Side-chain swaps in a nanobody against the GAB1 PH domain

The target was the pleckstrin homology (PH) domain of human GRB2-associated-binding protein 1 (GAB1), an adaptor in growth factor signalling.

Target sequence: EVVCSGWLRKSPPEKKLKRYAWKRRWFVLRSGRLTGDPDVLEYYKNDHAKKPIRIIDLNLCQQVDAGLTFNKKEFENSYIFDINTIDRIFYLVADSEEEMNKWVRCICDICG

Starting nanobody (VHH): EVQLLESGGGEVQPGGSLRLSCAASGFTFSSDNMSWYRQAPGKQREWVSVIIPDGSTKYAESVKGRFTISRDNAKNTLYLQMSSLRAEDTAVYYCAKAQYDSDGSLRYYWGQGTLVTVKP

This is the structural model for those sequences.
């Protein structure tokens, strides 16, 4: 079941790098609580794609942090949050503070 | 073909302990994340714990400090050591792994389950 969807930018698989390496992806948050399926965060090349590029198992999620402040000049008007899993960290950028807070709340509600 | 076979379930008194095993075959066990799930009567299946190849683990809040997930790569076997068992731990326990299909879909492989009953 889709809880939340929308465009976010994410860094490449290797660590957070330079701003221009961030790609826009269509993200879909799916809850499996009503069906007994795993909770997942999927991302796709675009909102028409039939196959996800990656499915993130939210059972691996340890923490969601809304990050901030330092290095603002590199990410002017960027709203960065991260999803810290036991095997890697996903850095995501929303277009507004409101959108960032919505994603963080939705993911935390599933993870917590 | 992927096969997961759980064992070790049974009846136990509150506060007791059990160790569940999951024999795995048909894939490279040492390279995969492995999980335990459980399904109590009348409830949806819920995640319990995961272990990844580097040995890192994570647990559902309801079992932290009481359950320990581990694996033996030489025997292709996943374990769940359960202690301080409570009535709410009564459930069928499932061993699980995830795999991507060729169409990009995520498929979970499940064992048949092993029943754990905590009785007064």
């Amino acid at each position: 079941e889709v809880v939340c969807s929308g465009w976010l930018r994410k860094s490449p698989p290797e660590k957070k790098l330079k701003r221009y390496a961030w790609k826009r992806r269509w993200f879909v948050l799916r809850s499996g609580r009503l069906t007994g399926d795993p909770d997942v965060l999927e991302y796709y090349k675009n909102d028409h794609a039939k196959k996800p590029i990656r499915i993130i198992d939210l059972n691996l999620c340890q923490q969601v942090d809304a990050g901030l402040t330092f290095n603002k000049k590199e990410f002017e008007n960027s709203y960065i949050f991260d999803i810290n899993t036991i095997d890697r960290i996903f850095y995501l950028v929303a277009d507004s503070e409101e959108e960032m807070n919505k994603w963080v709340r939705c993911i935390c509600d599933i993870c917590g | 073909e992927v096969q997961l076979l759980e064992s070790g379930g049974g009846e136990v008194q509150p506060g007791g302990s059990l160790r569940l095993s999951c024999a795995a075959s048909g894939f490279t066990f040492s390279s995969d994340n492995m999980s335990w799930y459980r399904q109590a009567p009348g409830k949806q299946r819920e995640w319990v714990s995961v272990i990844i190849p580097d040995g890192s683990t994570k647990y559902a809040e309801s079992v932290k400090g009481r359950f320990t997930i581990s694996r033996d790569n030489a025997k292709n076997t996943l374990y769940l050591q359960m202690s301080s068992l409570r009535a709410e731990d009564t459930a069928v326990y499932y061993c699980a792994k995830a795999q991507y299909d060729s169409d990009g879909s995520l498929r979970y492989y499940w064992g048949q389950g092993t029943l754990v009953t905590v009785k007064p």

Residues are numbered sequentially along each chain, not by an antibody scheme. All structures and binding effects described here were predicted by computation, and none is an experimental result.

The site included a target loop around L34 to P38, strand residues R54, I55 and D57, helical residues N59 and L60, and a loop carrying I86 and D87. In the starting nanobody, framework residues Q44 and R45 hydrogen-bonded to the target backbone around G36, while Y37 and W47 met target N59. In CDR2, V50, I52 and K58 covered the target's L60 and I86. In CDR3, Y100 and L106 lay against target I55, and Y108 reached target P38 and D57.

1. G104V/L106D, a double swap in CDR3, gave a better predicted binder than the start and became the current lead. G104 had grazed target P52 and I55, and L106 had rested on I55, but neither new residue held a steady contact. The pose shifted: binder Y37 gained packing against target P38, and binder R107 met target R30 despite their like charges. Binder K58 lost its packing on target N59, and Y100 its hydrogen bond to the target's I55 backbone. This mixed exchange did not explain the gain, and neither swap could be credited from this variant alone.

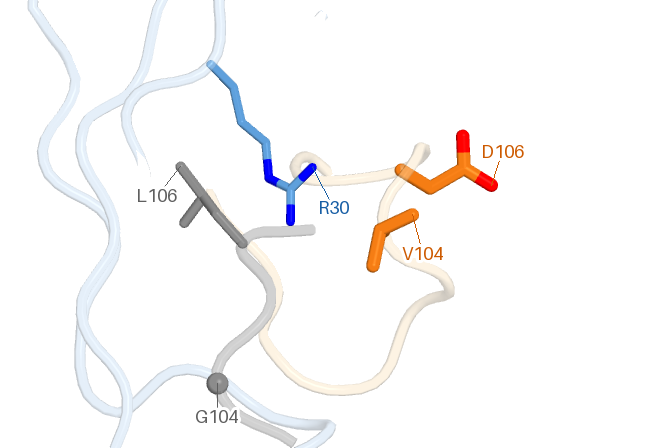
G104V/L106D near target R30, with the old binder laid onto the new pose, old side chains in gray, new ones in orange and target residues in blue. These views use one predicted model apiece and draw its polar contacts as dashes; a bond that most other predictions lack is treated as absent in the text.

2. S105T, in CDR3, left predicted binding about the same and was not kept. Neither serine nor threonine made a lasting contact with the target. The swap preserved the hydroxyl and added only a methyl group, which this position apparently tolerated.

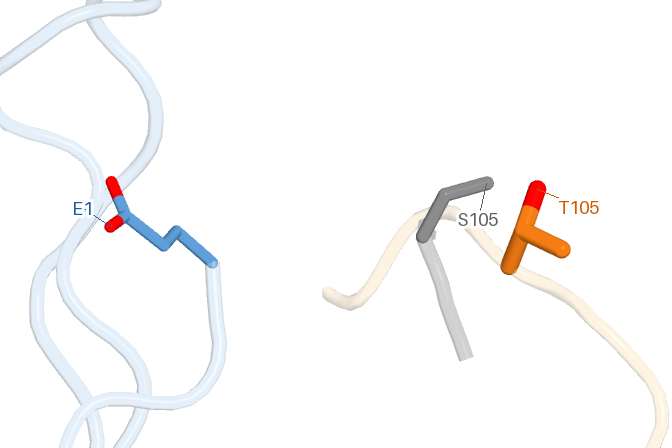
S105T, shown with target E1.

3. N33D, in CDR1, was expected to hurt greatly, and the current lead stood. N33 had lightly touched target L60 and D87, whereas the variant could not be placed on the target with confidence. Aspartate has nearly the shape of asparagine, so a negative charge beside D87 was a plausible cause, though no reliable structure showed this.

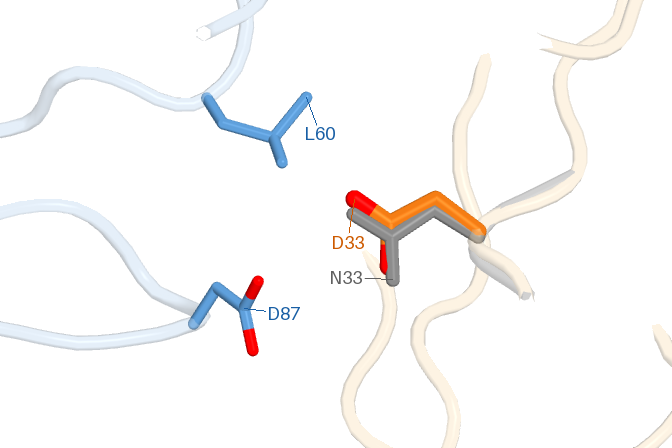
N33D laid onto the earlier design's pose, with target L60 and D87.

4. With A98L in CDR3, the nanobody was a better predicted binder, and this variant became the current lead. Alanine had made no steady contact, while leucine reached target I55. The longer nonpolar side chain probably buried more of that hydrophobic strand residue, outweighing the loss of packing between binder Y108 and target D57.

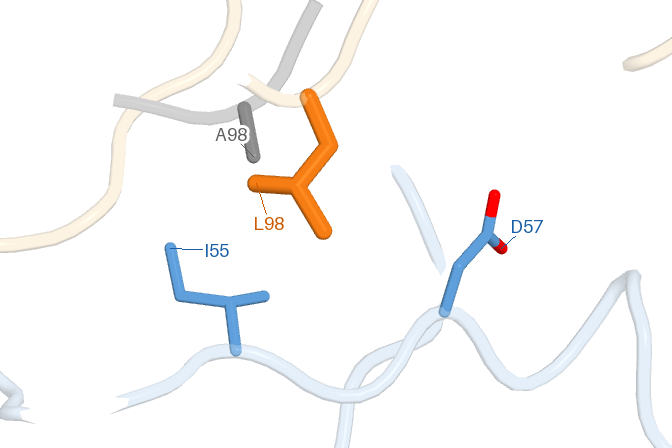
A98L, shown with target I55 and D57.

5. D106Y/Y108I, both in CDR3, made no appreciable difference to predicted binding and was not carried forward. In the current lead, D106 had by now settled against target R54 and I55, with a hydrogen bond to the I55 backbone; tyrosine held none of these contacts. I108 kept the packing of Y108 on target P38 but lacked its hydrogen bond to target D57. Binder Y37 and W110 also came away from P38. The contacts did not explain why these losses were tolerated.

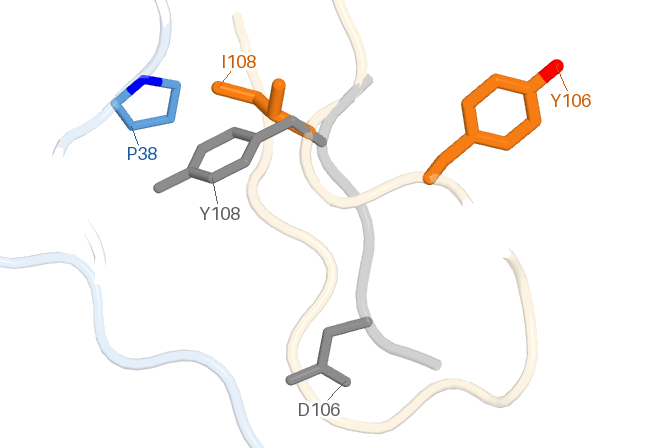
D106Y/Y108I near target P38, with the old binder laid onto the new pose.

6. I52H, in CDR2, produced a far poorer predicted binder and was dropped. I52 had packed against target I86 and D87, and with histidine no reliable pose emerged. A flat, more polar ring may have been a poor substitute for a branched aliphatic side chain beside I86.

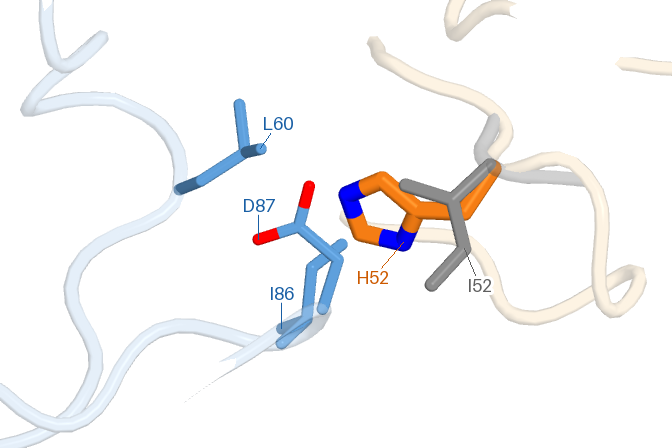
I52H laid onto the earlier design's pose, with target L60, I86 and D87.

7. K58F, in CDR2, was expected to hurt severely, so lysine stayed. K58 had hydrogen-bonded to the backbone of target N59 while lying against L60 and I86. The variant's placement was too uncertain to assign contacts. Lysine combines a flexible hydrocarbon stem with a hydrogen-bond donor at its tip, and a rigid ring with no donor probably could not fill both roles.

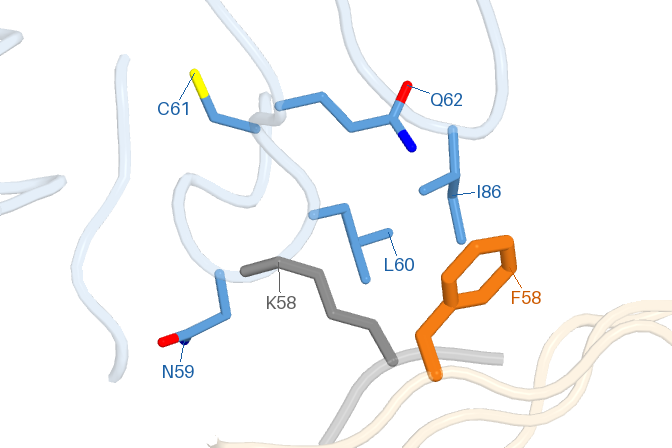
K58F, shown with target N59, L60, C61, Q62 and I86.

8. Y108K, in CDR3, made a poorer predicted binder and was set aside. Lysine still touched target P38, but it traded the tyrosine's hydrogen bond to target D57 for a salt bridge with target D37. Binder L98 and Y100 also gained packing on D57. The ring may have fitted the surface around P38 better, and a salt bridge often adds little when water competes for both charges.

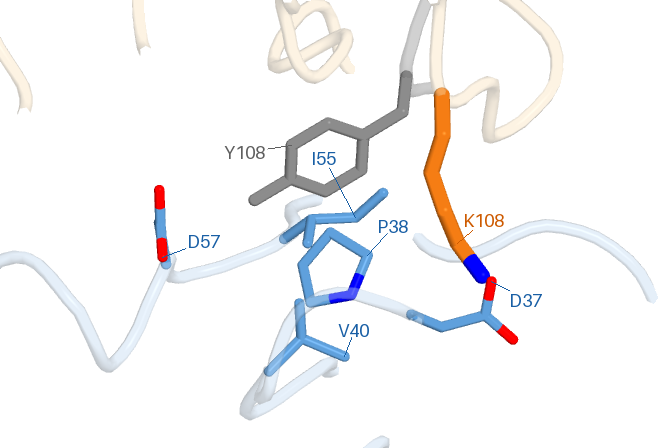
Y108K, shown with target D37, P38, V40, I55 and D57.

9. R107K, in CDR3, was expected to help and was carried into the current lead. Arginine and lysine each only brushed target I55. The swap kept the positive charge on a smaller end group, but the contacts offered no clear reason for the gain.

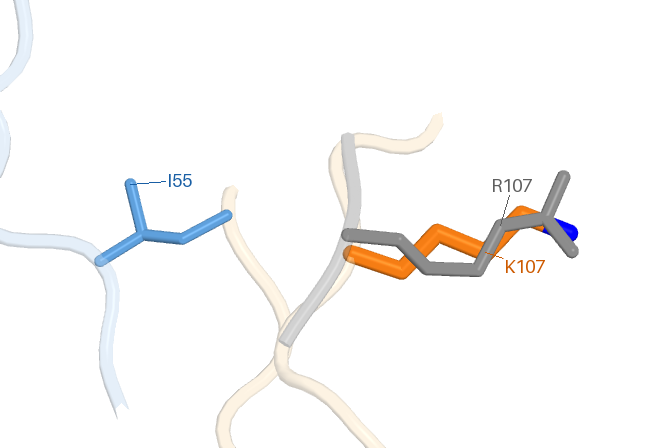
R107K, shown with target I55.

10. After Y100F in CDR3, predicted binding was essentially unchanged, and the current lead kept its tyrosine. Both rings lay against target R54. This suggested that the hydroxyl contributed little in this pose, in keeping with the earlier loss of the hydrogen bond from Y100 to the target backbone.

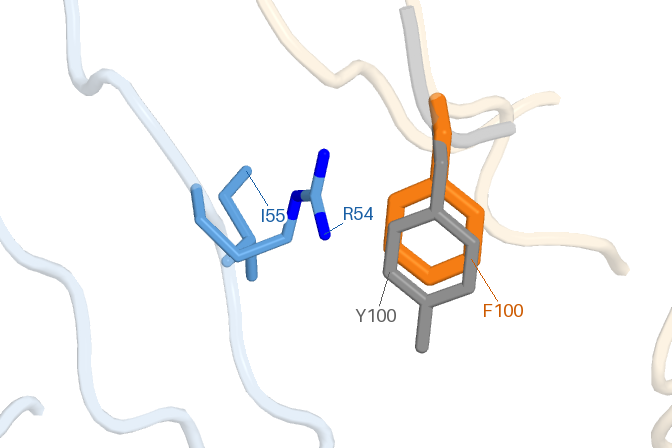
Y100F, shown with target R54 and I55.

11. Y100E, at the same position, yielded a poorer predicted binder and was not adopted. Glutamate formed a salt bridge with target R88 but gave up the packing on target R54. Since phenylalanine had been tolerated, the useful feature was probably an aromatic face against the arginine, which the new charge pair did not replace.

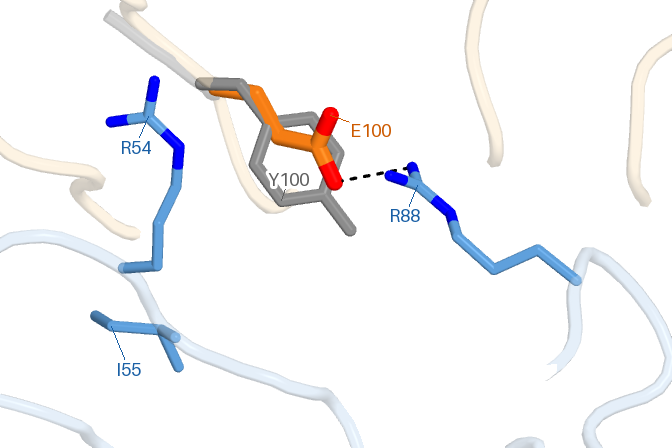
Y100E, shown with target R54, I55 and R88.

12. V104G, which restored the starting residue in CDR3, was expected to hurt, so valine remained. V104 had no steady target partner, whereas glycine skimmed target K51 and P52. Elsewhere, binder Y108 lost its packing on target V40. This reversal isolated a benefit of valine in the current lead. The effect was probably indirect, since a beta-branched residue restricts a loop's backbone far more than glycine does.

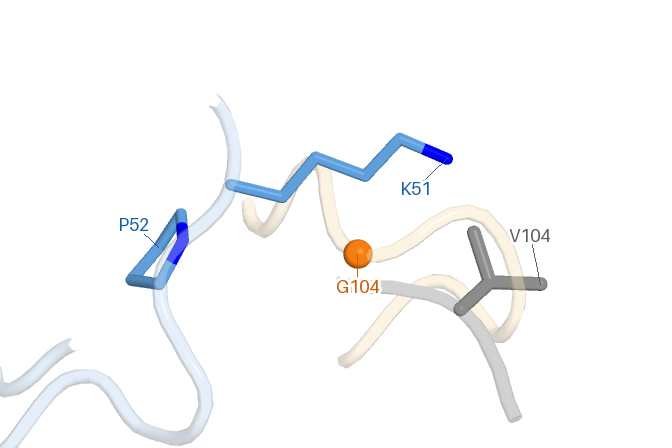
V104G, shown with target K51 and P52.

13. S105D, in CDR3, gave a much poorer predicted binder and was discarded. In the current lead, S105 now rested against target K51. Aspartate kept no steady contact, although its charge might have attracted that lysine. A negative charge next to binder D106 may have disturbed the loop, but the lost contact alone did not account for so large a drop.

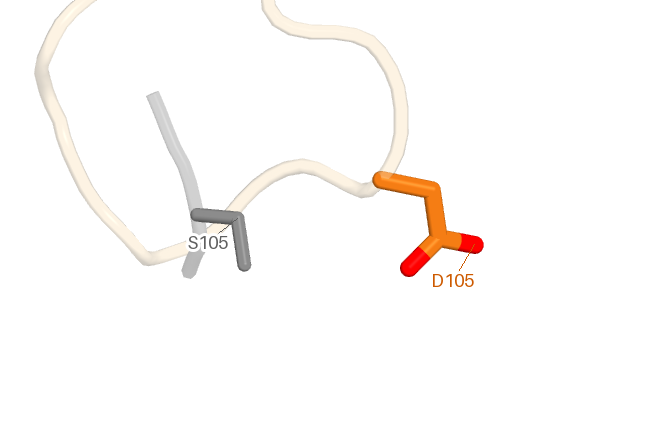
S105D, with the old binder laid onto the new pose and no target residue near enough to be drawn.

14. N33S, in CDR1, was expected to hurt, and asparagine was retained. By this stage N33 hydrogen-bonded to target D87, which serine barely reached. Binder Q44 also lost its hydrogen bond to the backbone of target G36. Serine can donate a hydrogen bond too, but was probably too short to do so here.

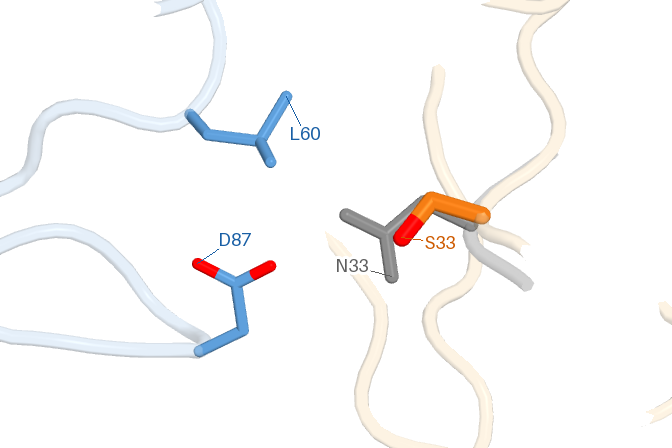
N33S, shown with target L60 and D87.

15. V50L/L98I, spanning CDR2 and CDR3, was a far poorer predicted binder, leaving the current lead in place. V50 had sat against target L60 and L98 against target I55, but the variant had no dependable pose. Both swaps preserved nonpolar character, so size or branching was the likely problem. Neither was tried alone, and the loss could not be assigned to one of them.

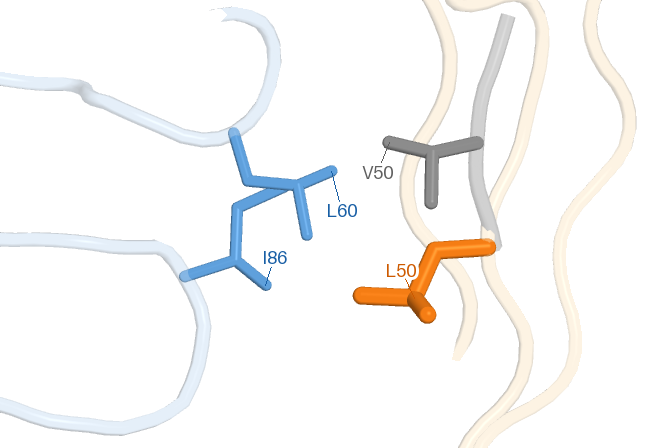
V50L, shown with target L60 and I86.

16. With S105V in CDR3, the nanobody was a poorer predicted binder, and serine stayed. Valine kept the contact with target K51 and added packing on target P52, so extra contact did not mean a gain. Alongside the tolerated threonine, tried in an earlier lead, and the disfavored aspartate, this suggested a preference for a small, uncharged side chain with a hydroxyl.

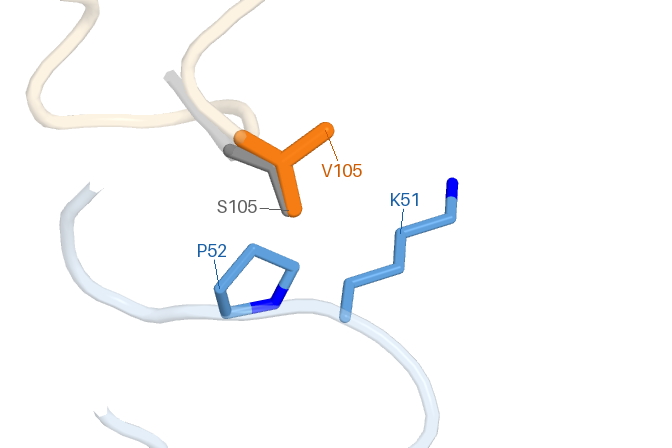
S105V, shown with target K51 and P52.

17. N33P, in CDR1, was expected to hurt badly and was not kept. The hydrogen bond to target D87 gave way to a faint touch. Proline has no donor and also constrains the backbone, which may explain why it cost more than serine. Every replacement tried here fitted the idea that D87 favored a neutral donor with enough reach.

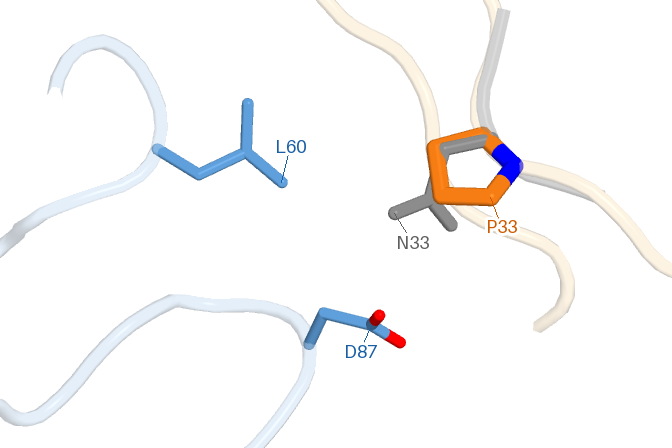
N33P, shown with target L60 and D87.

The best design overall was variant 9, which carried A98L/G104V/L106D/R107K. It was a far better predicted binder than the start, and its interface was modelled with confidence.

Final sequence: EVQLLESGGGEVQPGGSLRLSCAASGFTFSSDNMSWYRQAPGKQREWVSVIIPDGSTKYAESVKGRFTISRDNAKNTLYLQMSSLRAEDTAVYYCAKLQYDSDVSDKYYWGQGTLVTVKP

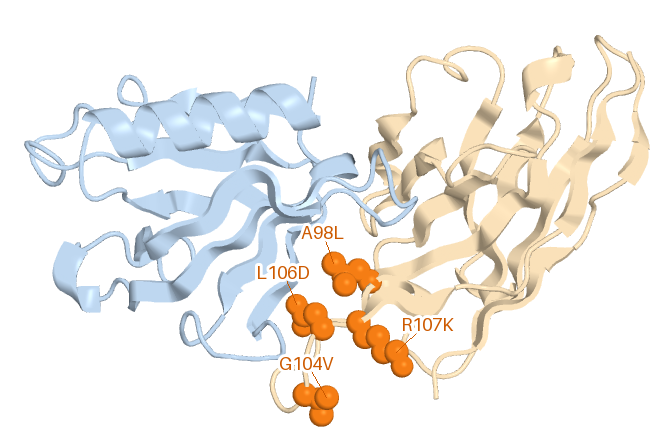
The whole final complex, with the target in pale blue, the binder in pale orange and side chains that differ from the start as orange spheres.

Along the target's strand, the predictions favored binder L98 against I55, an aromatic ring at binder position 100 against R54, and binder D106, which ended with a salt bridge to R54 and a hydrogen bond to the I55 backbone. D106 was not shown to be essential, since a double swap replaced it without cost. The rest of CDR3 did best with valine at 104, a small hydroxyl side chain at 105, lysine over arginine at 107, and tyrosine over lysine at 108, beside target P38 and V40.

Around target N59, L60, I86 and D87, the predictions favored a neutral amide at binder position 33, the aliphatic V50 and I52, and K58 for both packing and backbone hydrogen bonds. Framework residues Y37, Q44, R45, W47 and W110 completed the interface but were never varied. The changes to avoid, on these predictions, were acids at binder positions 33, 100 and 105, serine or proline at 33, rings at 52 or 58, glycine at 104, valine at 105, and reshaping 50 and 98 together.